# A nanobody against a marine sediment peptidase M28 domain protein

An arginine in one of the target's loops lies within reach of all three binding loops (CDRs) of the starting nanobody. The target is a peptidase M28 domain-containing protein from a marine sediment metagenome, possibly just one domain of it.

Target sequence: MTTKYILEGKTPKPVDNILEWGRWFETADRKVAYTKMWLDVNVSTVFLGLDHSFGRGTPILFETMIFGGKQDDYQERYHTWEEAEVGHKQACILSEGNFFEFLYTLLKVAFGPRAKKGD

Starting nanobody: QVQLQESGGGLVQPGGSLRLSCTASESIKRILDEGWYRQISGKERELVARILSDNSGADYSDSVKGRFTITRDNTKNTVYLQMNSLKRGDTAVYYCNAYMRTRDGGKNIWGQGTQVTVSS

Here is the predicted structure of the unmutated complex.
């Protein structure tokens, strides 16, 4: 039962030797995707390299996190690179709500009672 | 910027124990995993132990398995390496390492190292 993985292209590859895994981990680029959204919101999806199920099921090897906005510290995890790509896009869609909420608030200020006072 | 601060190194007799600490300056949610590497004089740095930030699992090199235990206290953003039954061959500079989620994706962060010396 293997808990350590490296990436070979987009494919997680199990590694039993912790020294080999550790050497890979020192320098590896673990990014799957990164998207800068509106209003200083960022969505980041990375390869975990260590199975977060820790052998208790299908390996959990990828994760998306949202920085900023209403979904700050959002976390979703996945088994494959392809699932991670889909999950990344879904997180981006979720975070678009921050922009639409901001726009709604701006329109209320512009067209509400305060706007009549010379704002 | 996240910084890692190691402590707990020192001089100990063979068979003795030490506990290393590594404290992160930022919250646990930004750190995915942490580990200890060591560099024995004249050799390449090698991974000793690694732990998931949620305490769900840890792994060890064969040379320390059964003698060293890595644990994490999430309330203090601190990872520990309990080193028991120390041998002269464990003499090294021990480095804390963490993989941190950043706004630019992620990166490895290293401590400055703490010396462990096992001698009679």

Numbering is sequential along each chain and follows no antibody scheme. That arginine is target Arg30, and the binder has an Arg30 of its own. Mutations are always in the binder, and each design is made from the running best and compared with it. Every structure and outcome here is computed, not measured.

## CDR2 and CDR3 across the site

The first design, R50H with A58M, scores level with the start. His50 keeps target Trp21, trades target Phe25 for Leu50, and removes a positive charge near target Arg30. Like the alanine it replaces, Met58 only grazes target Phe54.

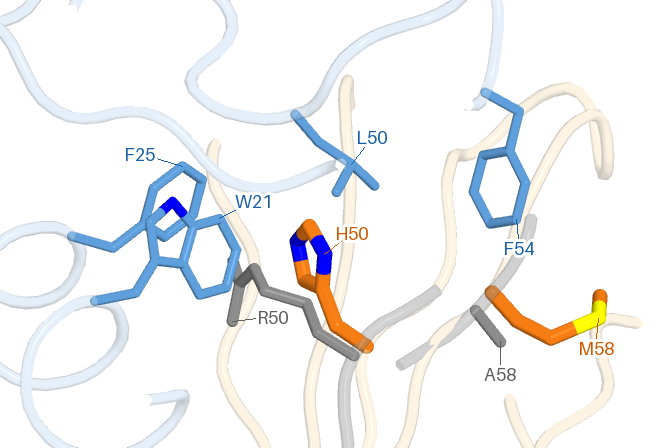
R50H and A58M near target Trp21, Phe25, Leu50 and Phe54, with old side chains gray, new ones orange and target residues blue. In every panel, a dashed line is a polar contact in that particular model; the description keeps to bonds found in a majority of the models.

R50F with S56D leaves predicted binding about the same. Phe50 gives up target Phe25 and lies against target Lys4, Ile18, Trp21 and Leu50, while Asp56 loses serine's faint contacts. The broader packing brings this pair no net gain.

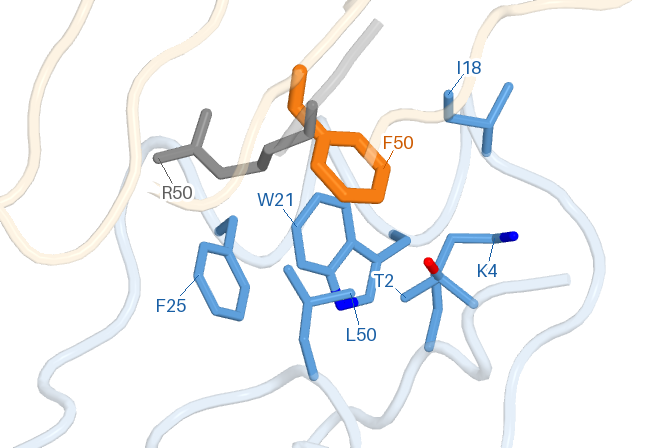
R50F among target Lys4, Ile18, Trp21, Phe25 and Leu50.

Y99F is expected to make little difference. The ring still rests on target Arg30 and adds target Phe25, so the tyrosine hydroxyl appears dispensable.

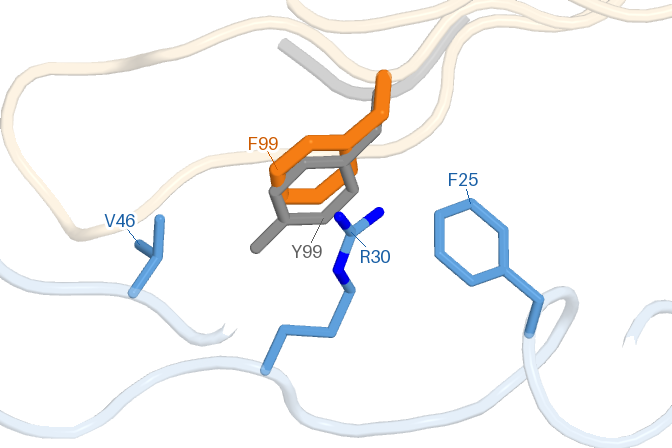
Y99F beside target Phe25, Arg30 and Val46.

With G105P, computed binding holds steady. Glycine's backbone hydrogen bond to target Ser44 gives way to proline packing against target Lys31 and Tyr34, perhaps an even exchange.

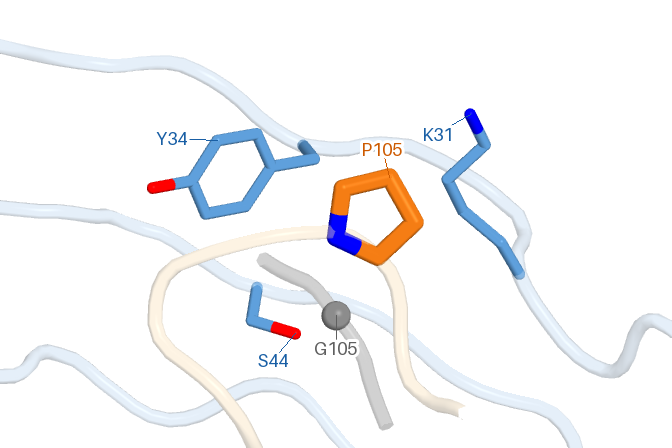
G105P near target Lys31, Tyr34 and Ser44.

D59E scores alongside the running best. The longer acid preserves the salt bridge to target Lys4 and swaps packing on target Ile18 for a hydrogen bond to target Thr3.

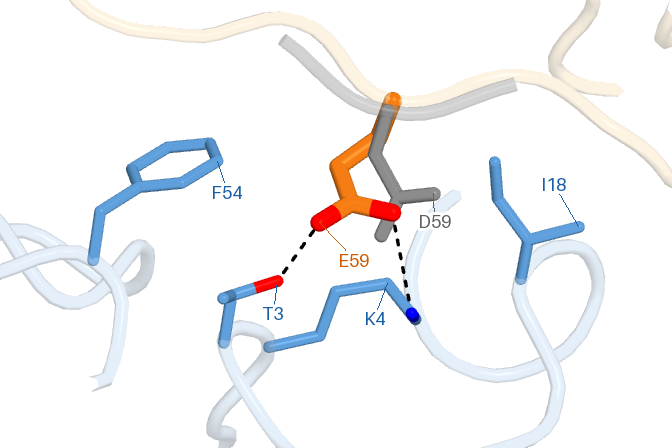
D59E with target Thr3, Lys4 and Ile18.

G57L with D104L leaves computed binding essentially unchanged. Leu57 reaches target Phe54, which glycine hardly met, but position 104 loses its backbone hydrogen bond to target Lys31. The starting nanobody remains the running best.

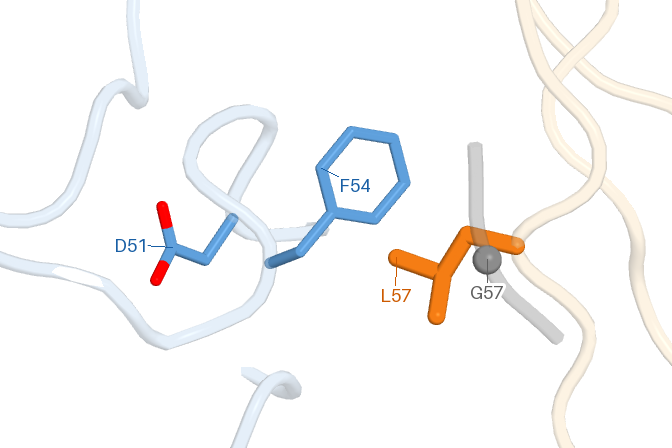
G57L near target Asp51 and Phe54.

With L52I and N55T, predicted binding is stronger, and both are carried forward. Ile52 keeps leucine's contacts with target Leu50 and His52, while Thr55 meets target Phe54 where asparagine had no stable partner. Binder Asp54 also gains a hydrogen bond to target His52. The two beta-branched side chains may seat CDR2 more snugly on this target loop, though neither is tested alone.

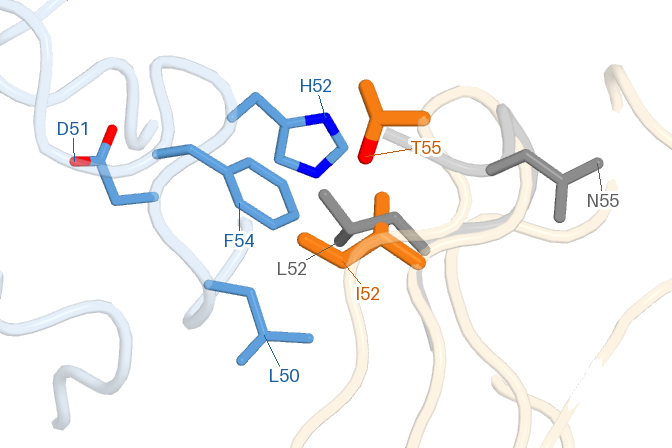
L52I and N55T against target Leu50, His52 and Phe54.

## CDR1 and the base of CDR3

R30H with Y99F scores level with the new running best. Binder position 30 switches from target Phe67 to Met65, and Phe99 sits on target Arg30 as tyrosine did. Neither mutation is kept.

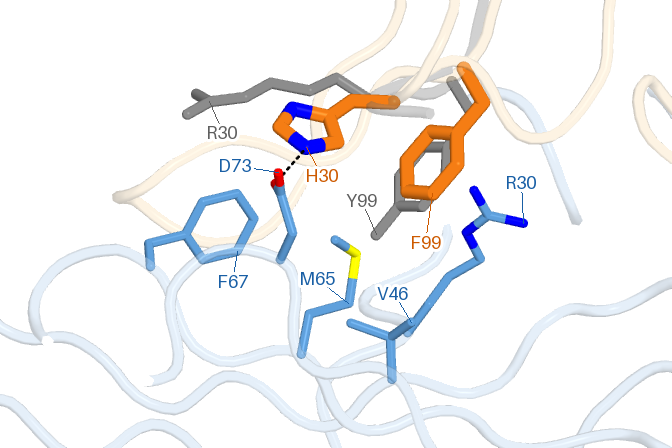
R30H and Y99F with target Arg30, Met65 and Phe67.

R30Y with Y99T scores above the running best and replaces it. Tyr30 retains target Phe67, adds target Met65 and hydrogen-bonds to target Asp73, a plausible fit for a ring with a polar tip. The smaller Thr99 contacts target Phe25 instead of Arg30. Target Arg30 also loses its salt bridge to binder Asp33 and its proximity to the like-charged binder Arg50. Either mutation, or both, could supply the gain.

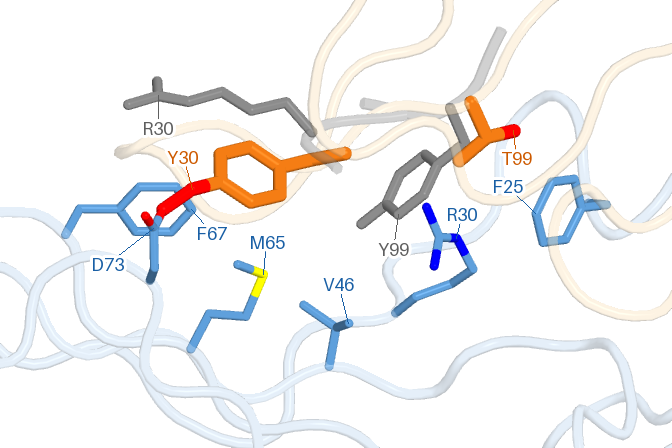
R30Y and Y99T with target Phe25, Arg30, Met65, Phe67 and Asp73.

## The target's strands and helix

D54Y with D104Y is expected to hurt. Asp54 had a salt bridge to target Arg77 and a hydrogen bond to target His52, whereas Tyr54 finds no lasting contact. Tyr104 packs more fully against target Tyr34 than aspartate did, apparently too little to compensate.

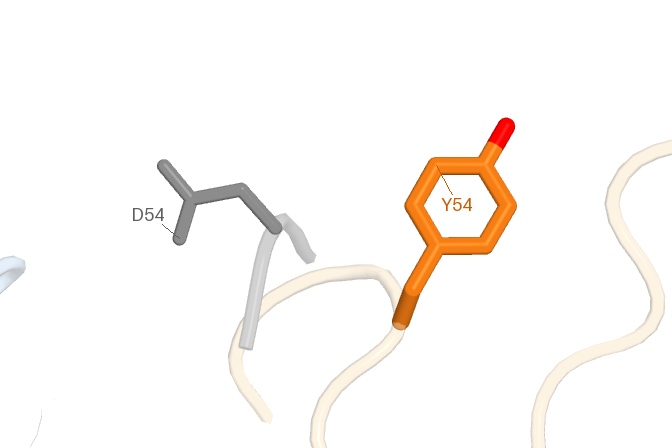
D54Y with the old binder laid onto the new pose and no target residue near enough to draw.

Computed binding goes down with T99F. The ring keeps target Phe25 and reaches target Arg30, but binder Leu32 loses target His52 and binder Asp59 loses target Ile18. Added bulk may disturb packing elsewhere in this background.

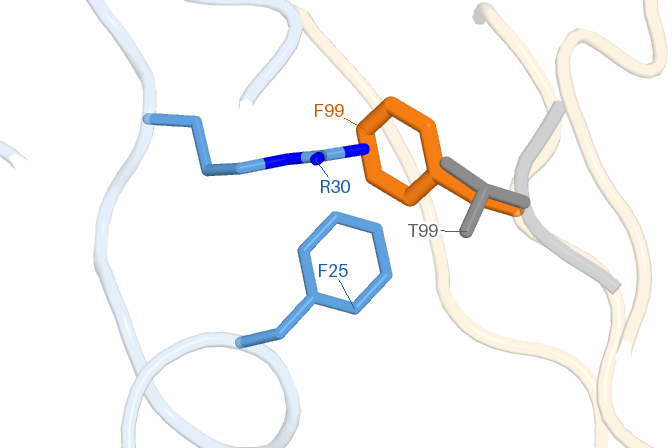
T99F beside target Phe25 and Arg30.

L32I with R103K scores below the running best. Ile32 holds target Leu48 but loses target His52. Lys103 preserves the salt bridge to target Asp40, yet lacks arginine's hydrogen bonds to target Tyr34 and the Asp40 backbone. Conserving charge or size does not necessarily conserve geometry.

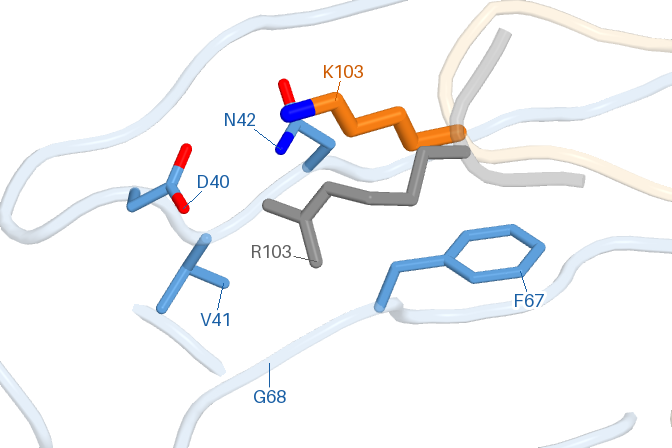
R103K near target Asp40, Asn42 and Phe67.

For T99M with N108F, predicted binding is much weaker. Met99 adds target Arg30 to threonine's contact with target Phe25, and Phe108 presses on target Phe25 and Glu26, which asparagine only brushed. These added contacts do not explain the drop, although crowding is possible.

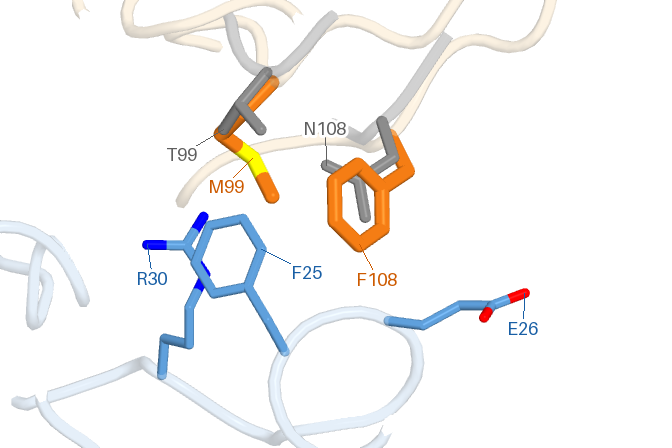
T99M and N108F against target Phe25, Glu26 and Arg30.

R101L with T102I scores far below the running best. Leu101 still packs against target Val46 and Met65 but cannot make arginine's salt bridge to target Glu63. Both new side chains lie against target Phe67, and the binder shifts position. The lost charge pair is a likely contributor, though it is not isolated.

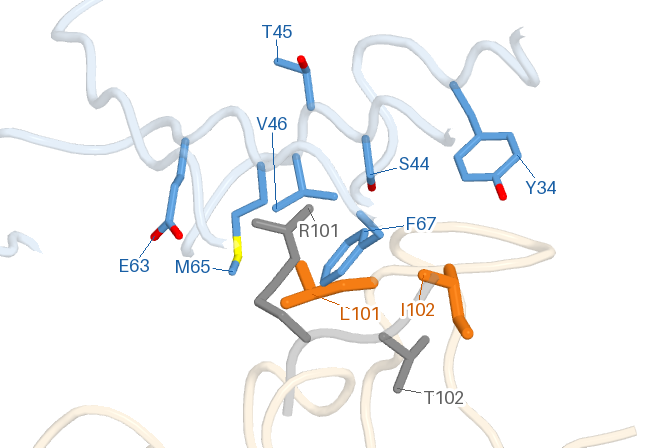
R101L and T102I among target Ser44, Val46, Glu63, Met65 and Phe67.

Computed binding goes down sharply with L32V and N108Y. The shorter Val32 loses target Leu48 and scarcely reaches target His52, while Tyr108 leans on target Phe25 and Glu26. The binder moves, losing salt bridges to target Glu26 and Asp73. Both aromatic replacements at 108 accompany large drops, suggesting limited room, but each has a partner mutation. The running best is unchanged.

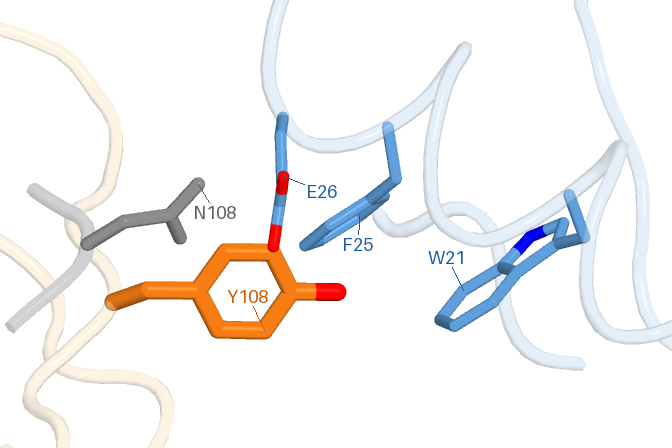
N108Y near target Trp21, Phe25 and Glu26.

## Around target Arg30 and Phe67

G106S is expected to help and joins the running best. Glycine had no stable contact, and serine only skims target Arg30 and Val46, so direct contact explains little. Elsewhere, binder Asp33 and Arg50 take over from Thr99 against target Phe25, and binder Asp104 regains its backbone hydrogen bond to target Lys31. Being less flexible than glycine, serine may steady CDR3.

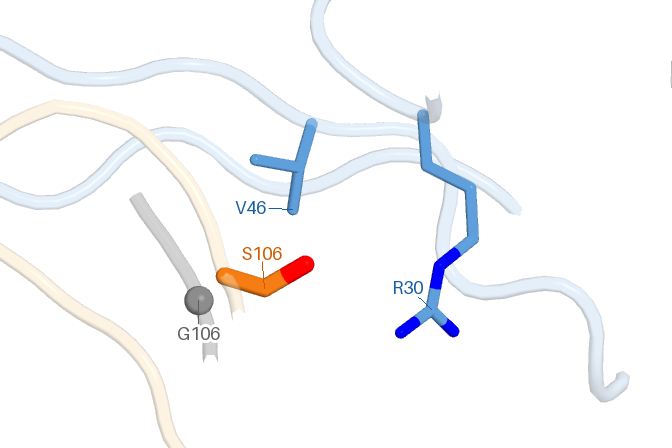
G106S near target Arg30 and Val46.

S56G with T99F leaves predicted binding about the same and is not kept. Position 56 has no lasting contact before or after. Phe99 packs against target Phe25, Arg30 and Leu48, well beyond threonine's light touch, but binder Asp33 loses target Phe25, possibly offsetting this.

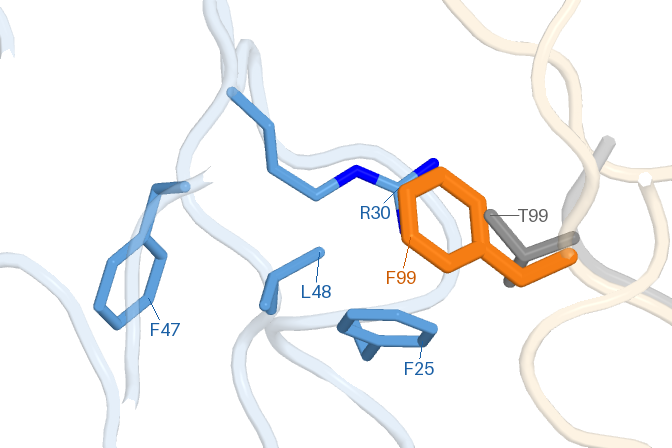
T99F with target Phe25, Arg30, Phe47 and Leu48.

T99F with D104G scores below the running best. Phe99 settles on target Arg30, while binder Asp33 and Arg50 leave target Phe25. Gly104 loses aspartate's backbone bond to target Lys31 and most contact with target Tyr34. The ring, a looser loop or both may be responsible.

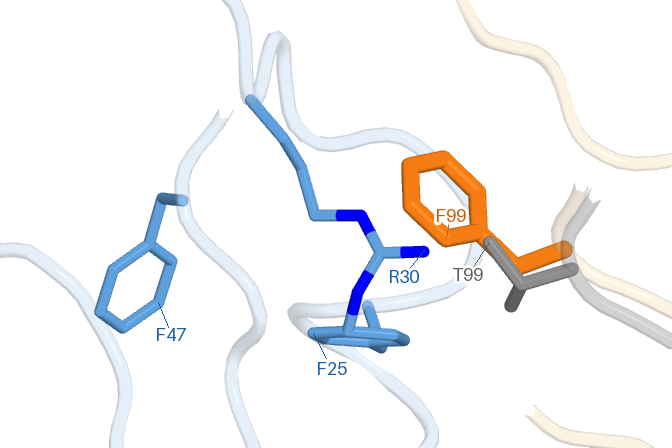
T99F with target Phe25, Arg30 and Phe47.

Y30L leaves computed binding roughly level, and tyrosine stays. Leucine barely reaches target Met65 and Phe67 and cannot form tyrosine's hydrogen bond to target Asp73. Those contacts may be dispensable, or a new salt bridge from binder Glu44 to target Arg23 may compensate.

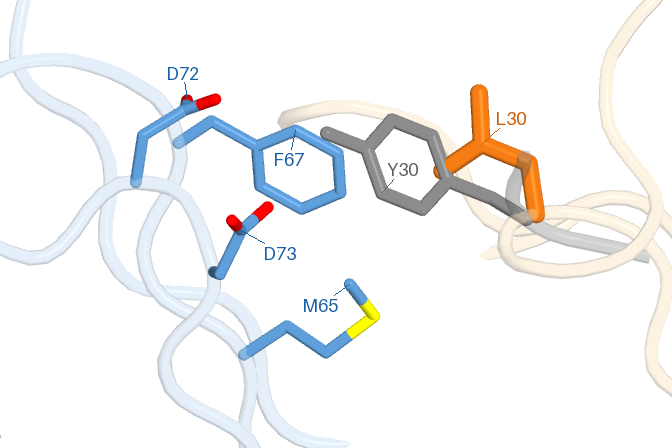
Y30L near target Met65, Phe67, Asp72 and Asp73.

## The whole interface

The overall best design carries R30Y, L52I, N55T, Y99T and G106S. It scores far above the start, and its interface is predicted with confidence.

Final nanobody: QVQLQESGGGLVQPGGSLRLSCTASESIKYILDEGWYRQISGKERELVARIISDTSGADYSDSVKGRFTITRDNTKNTVYLQMNSLKRGDTAVYYCNATMRTRDGSKNIWGQGTQVTVSS

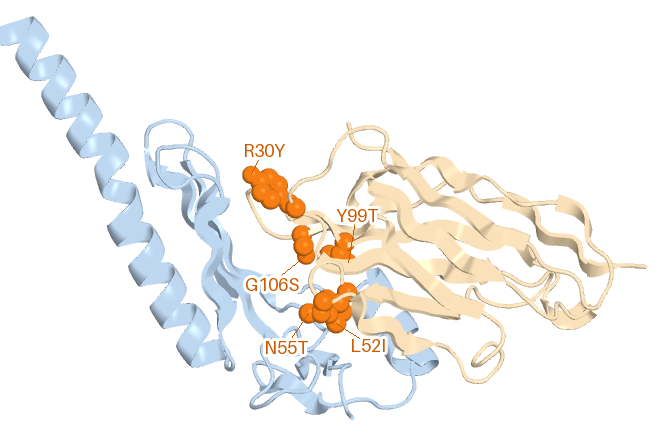
The final complex, with the target pale blue, the binder pale orange and side chains that differ from the start as orange spheres.

The predictions favor a binder that matches the target's charges: Arg101 for target Glu63, Arg103 for target Asp40, Asp54 for target Arg77, and either acid at 59 for target Lys4. Support for the first three comes from paired mutations. Binder Tyr37, Arg45, Leu47 and Trp110 cover the target helix from Ile18 to Glu26, although no design varies them.

Along the target loop from Leu48 to Phe54, the favored binder residues are the modestly sized Leu32, Ile52 and Thr55. Near target Phe25 and Arg30, the predictions favor small polar side chains: Ser106, Asn108, and Thr99, which arrives together with Tyr30. Binder position 30 also tolerates leucine.

The predictions argue against aromatic rings at 108 and against trading salt bridges for hydrophobic contact. Once Thr99 is in place, designs with a larger residue there score level at best, so extra packing alone is a poor reason to add bulk.